Q: The target is the Stage 0 sporulation protein A homolog from Pseudobacteroides, possibly just one domain of it: MYSIILISNDNFGNSLKKELRKRKFKMFFSSKPKPGLDKAKTKRPDILIINYVFKGSFMLFDMIKEIRSDSTLKNSLVFILSENKDEFDKVLAIELGADEYMVKPVDINQILFKLKCLLRYKKNILH

The starting binder is a nanobody, numbered sequentially along its chain: QVQLQESGGGLVQAGGSLRLSCAGSGRISDIFALAWFRQAPGKEREFVSSIVVVFDLIVYRDSVKGRFTIARDNAANAVYLQMNSLKPEDTAVYYCAAKDLIEGDLYWGQGTQVTVSS

Where do they meet?

A: On a mostly helical patch of the target, where hydrophobic F58, F61, F88, V91, L92 and L96 lie among charged residues such as K55, K65, D86, E87, D89 and E95. All structures and binding outcomes here are computed, not measured.

Q: The first mutant is L57→N in the binder's CDR2, where leucine grazes target E95 and L96. Is it going to bind worse?

A: Yes, it is predicted to bind worse, and no reliable pose emerges. A polar amide probably makes a poor neighbor for target L96.

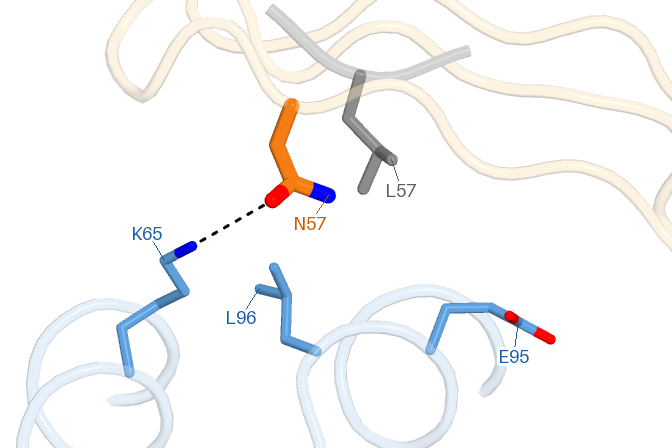
L57→N near target K65, E95 and L96, with the old side chain gray, the new one orange and target residues blue. The close-ups each come from a single predicted structure, whose polar contacts are dashed; the description keeps to bonds found in a majority of the models.

Q: Binder V52 in CDR2 rests on target L92, while E103 in CDR3 has no lasting contact. What do V52→I and E103→T together do to affinity?

A: They leave predicted affinity about where it is. I52 still meets L92 and T103 stays free, so the extra carbon at 52 seems to fit without adding much. The starting design remains the incumbent, the best so far.

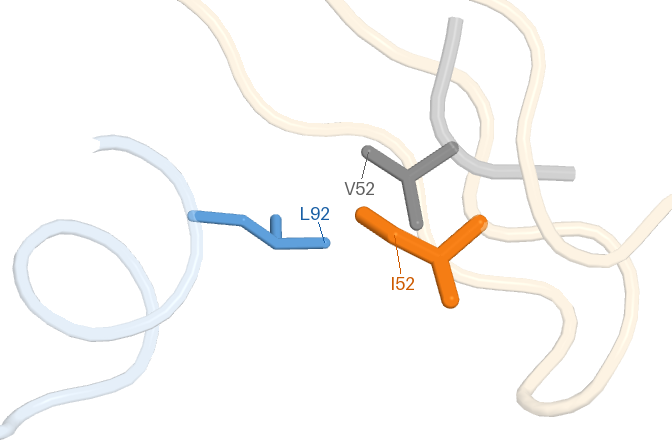
V52→I beside target L92.

Q: Binder F55 in CDR2 lies against target F61, K65 and L96. Would swapping the incumbent for F55→L be an improvement?

A: No, a predicted setback, with no trustworthy pose. Leucine is hydrophobic too, but may lack the broad, flat face needed to span this surface.

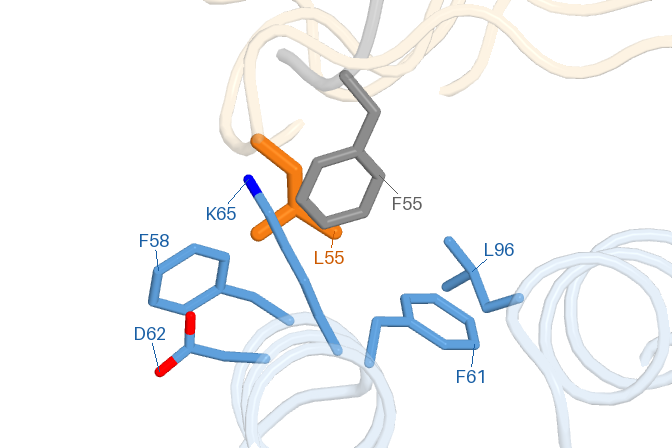
F55→L among target F58, F61, D62, K65 and L96.

Q: Binder F32 in CDR1 touches target F58, F61 and L92. Does F32→V make a weaker binder?

A: Not weaker; much stronger, the prediction says. V32 has no regular contact, but binder V54 and F55 now reach target F58, and binder L57 settles on target L96, though F55 loses K65. The bulky ring may have been keeping CDR2 from seating well. This mutant becomes the incumbent.

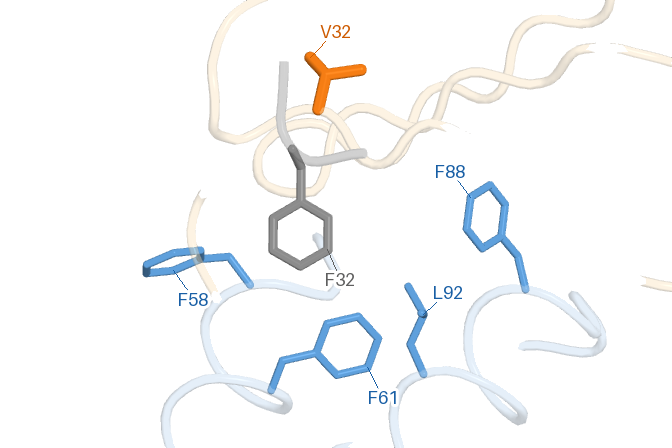
F32→V near target F58, F61, F88 and L92.

Q: Binder K99 in CDR3 forms salt bridges with target D86 and D89 and leans on F88. Does K99→M loosen the hold?

A: Yes, the predicted hold is greatly reduced, and the binder has no dependable placement. Methionine cannot pair with the aspartates, and in this sequence apparently nothing makes up for that.

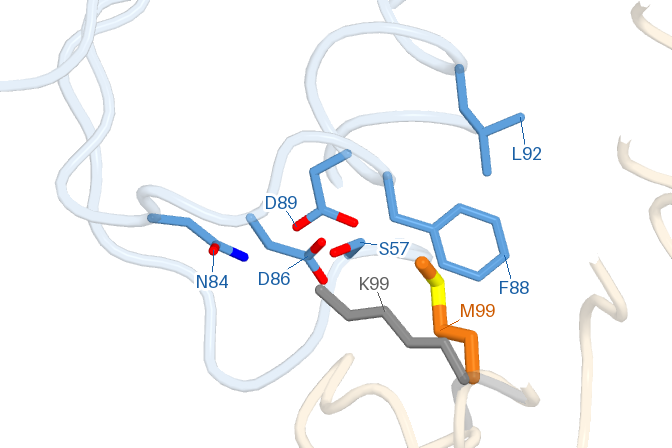
K99→M laid onto the earlier design's pose, near target D86, F88 and D89.

Q: Now K99→M, replacing that same bridging lysine, comes with S29→P at a CDR1 serine that makes no consistent contact. Is this a downgrade?

A: Yes, a large predicted downgrade, again without a reliable pose. K99→M does as much alone, so proline offers no evident rescue.

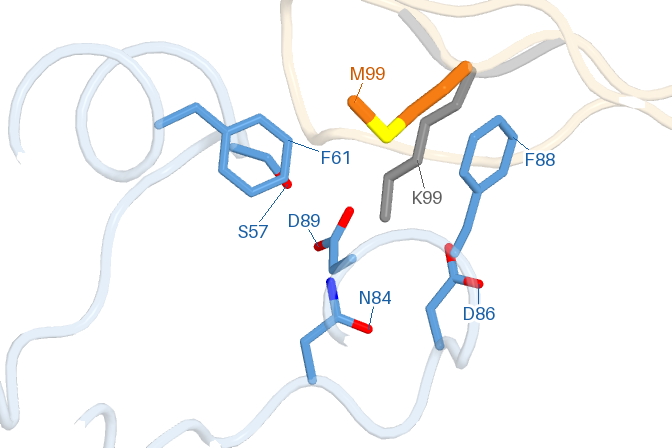
K99→M laid onto the earlier design's pose, near target D86, F88 and D89.

Q: Neither I31 nor V32 in the binder's CDR1 stays in touch with the target. Will I31→T with V32→M bind worse?

A: No, it is expected to bind better. Neither new residue engages the target, so contacts don't explain the gain, and neither substitution can be credited alone. Both pass into the new incumbent.

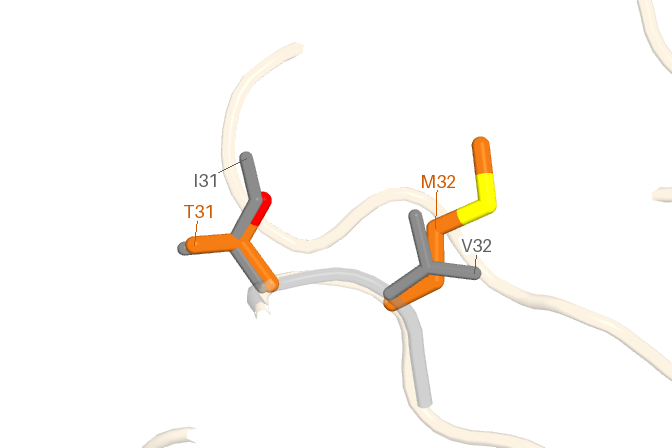
I31→T and V32→M, with no target residue close enough to be drawn.

Q: In CDR2, binder S50 brushes target F88 and L92, and binder L57 sits on target L96. What do S50→A and L57→I do to affinity?

A: They leave it essentially alone in the prediction. A50 just reaches L92, while I57 meets L92, E95 and L96. Isoleucine probably serves much as leucine does, but the wider contact brings the pair no advantage, and the incumbent stays.

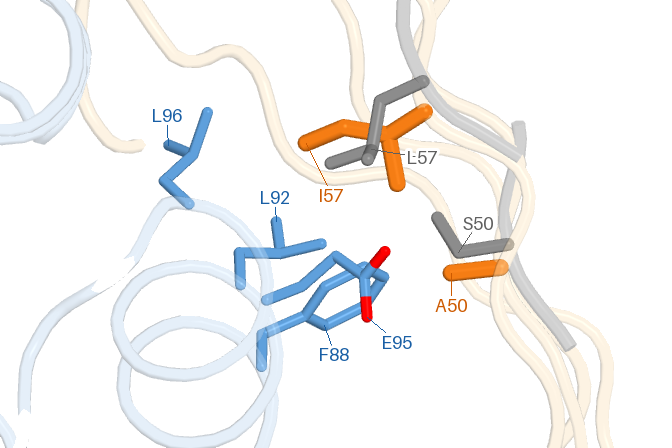
L57→I and S50→A near target F88, L92, E95 and L96.

Q: Binder A33 in CDR1 and L106 in CDR3 both press against target F88. Would A33→G with L106→P improve on the incumbent?

A: No, a major predicted setback. G33 only skims F88, and P106 lies against target D86 instead. Binder K99 gains a hydrogen bond to target S57, but binder E103 loses a salt bridge to target K55. Uncovering F88 from two sides is a plausible cause, as is a reshaped CDR3.

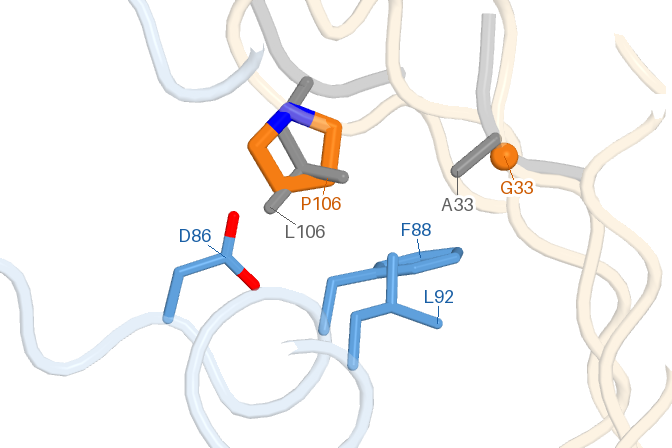
L106→P and A33→G around target D86, F88 and L92.

Q: Take L57→S, at the binder leucine resting on target L96. Is that a weaker binder?

A: Yes, weaker as modelled. Serine misses L96 and only grazes target L92 and E95, although binder K99 gains contact with target D86. As with asparagine, a polar residue seems a poor replacement for this hydrophobic contact.

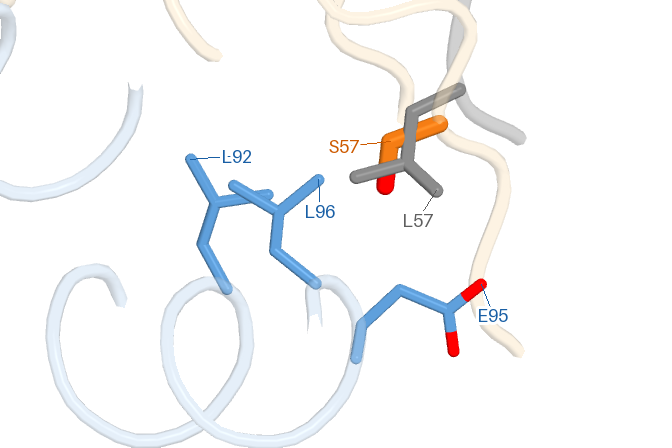
L57→S near target L92, E95 and L96.

Q: L57→F replaces that same L96 partner, and A97→T changes a CDR3 alanine lightly touching target F88. Do they reduce the hold?

A: Yes, the computed hold drops sharply. Yet F57 contacts target L92, E95 and L96, and T97 lies more fully against F88. Either larger side chain might crowd the interface; more contact need not mean a better fit.

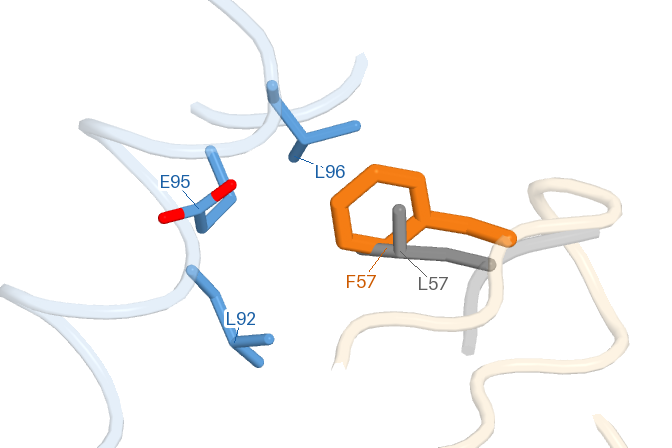
L57→F beside target L92, E95 and L96.

Q: Binder A33 meets target F88, and I102 in CDR3 meets target F58. Is A33→Y with I102→D a downgrade?

A: Yes, a steep one in the prediction. Y33 touches target F88 and L92, while D102 hardly reaches target G56 and F58. Binder T31 picks up F58 and binder L101 picks up L92, but binder A35, F47 and E103 lose target F88, V91 and K55, respectively. Tyrosine may wedge the binder out of position, and aspartate is a poor match for an aromatic ring. Either could be responsible.

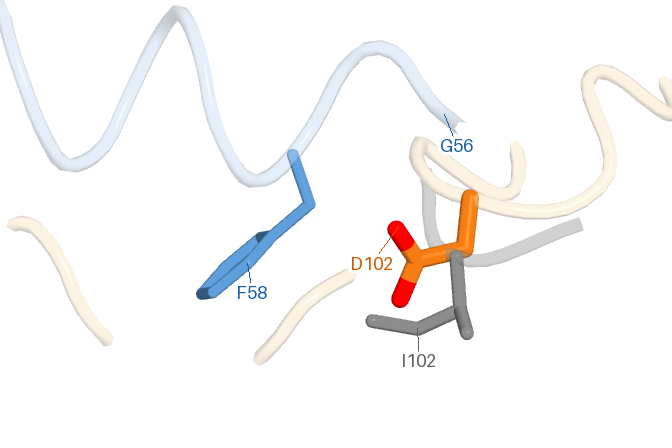
I102→D beside target G56 and F58.

Q: Binder L101 in CDR3 makes backbone hydrogen bonds with target S57 and F58 and nestles against F58 and F61, while binder L106 covers target F88. Will L101→Q with L106→I bind worse?

A: Yes, far worse by prediction. Q101 keeps those contacts, but places a polar amide against two aromatic rings. I106 leaves F88 and just brushes target D86. Both changes plausibly weaken hydrophobic packing, and their effects can't be separated.

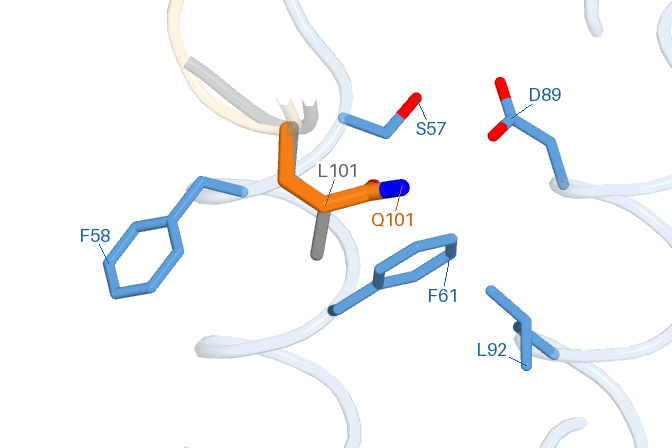
L101→Q near target S57, F58, F61, D89 and L92.

Q: What does I102→V, at the binder isoleucine lying on target F58, do to affinity?

A: Predicted affinity is about unchanged. Valine still reaches F58, suggesting the extra carbon is dispensable. The incumbent keeps isoleucine.

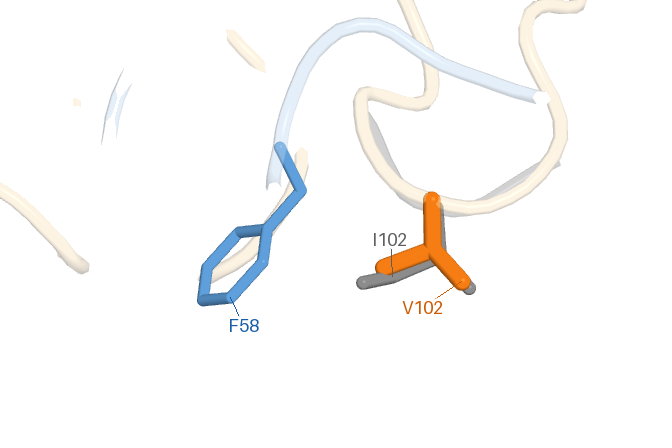
I102→V beside target F58.

Q: Binder F55 now spans target F58, F61, D62, K65 and L96, and binder K99 still bridges target D86 and D89. Would F55→W with K99→F be an improvement?

A: No, a large predicted setback, with no convincing pose. Tryptophan may be too big for its site, or phenylalanine too bulky beside the aspartates; the pair doesn't reveal which.

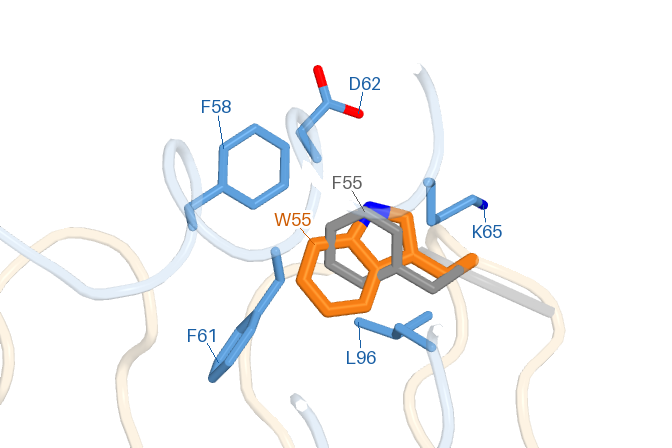
F55→W among target F58, F61, D62, K65 and L96.

Q: Does F55→G alone, removing the ring from that same target surface, make a weaker binder?

A: Yes, far weaker in the prediction, and no pose is dependable. Together with the leucine result, this suggests that the phenylalanine ring anchors CDR2.

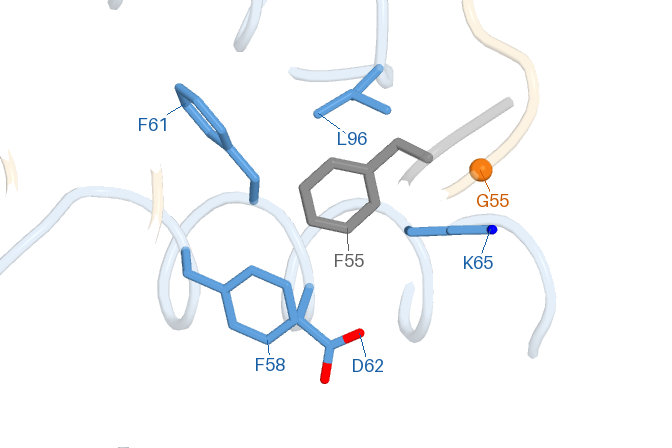
F55→G laid onto the earlier design's pose, near target F58, F61, D62, K65 and L96.

Q: Binder D56 in CDR2 has no persistent contact, and binder K99 has its salt bridges to target D86 and D89 and its contact with F88. Does D56→G with K99→M reduce the hold?

A: No, the predicted hold becomes firmer, and this mutant takes over as incumbent. M99 lies against target F88 and D89, binder F47 gains a backbone hydrogen bond to target E87, and binder G56 stays clear of the target. So the lysine's salt bridges are not indispensable.

Glycine might relax the CDR2 turn, or losing an acid might offset losing a positive charge near this acidic surface. But T31 and M32 were also absent from the earlier K99→M mutants, so D56→G cannot take sole credit.

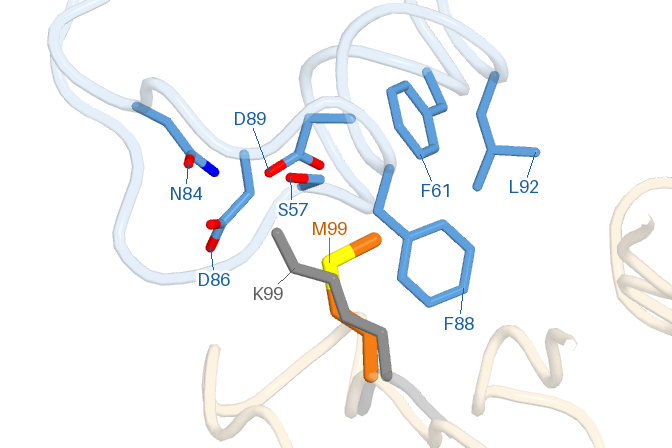
K99→M near target D86, F88, D89 and L92.

Q: Which design comes out best overall?

A: That last one, carrying I31→T, F32→M, D56→G and K99→M. It has a confidently modelled interface and is predicted to bind far better than the start: QVQLQESGGGLVQAGGSLRLSCAGSGRISDTMALAWFRQAPGKEREFVSSIVVVFGLIVYRDSVKGRFTIARDNAANAVYLQMNSLKPEDTAVYYCAAMDLIEGDLYWGQGTQVTVSS

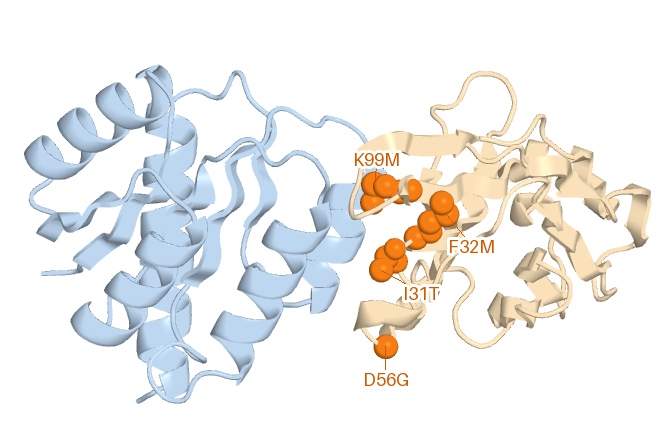
The final complex, target pale blue and binder pale orange, with side chains that differ from the start as orange spheres.

Q: What does this target want from a binder?

A: The predictions favor well-fitted hydrophobic cover on two areas. Target F88 is enclosed by the binder's small A33 and A35 and larger F37, M99 and L106. Target F58 and F61 are met by binder F55 and L101, with V54 and isoleucine or valine at 102 also on F58. Alongside, aliphatic residues at binder 52 and 57 suit target L92 and L96. Polar support comes from backbone hydrogen bonds, binder L101 to target S57 and F58 and binder F47 to target E87, and from binder E103 pairing with target K55.

The predictions disfavor phenylalanine at binder 32, smaller residues at 55 and polar ones at 57. Added bulk at 33, 55, 57 or 97, polar residues at 101 or 102, and replacing L106 also look risky, though those were seen only in paired substitutions. Position 99 depends on context: methionine is favored only in the design that also carries T31, M32 and G56.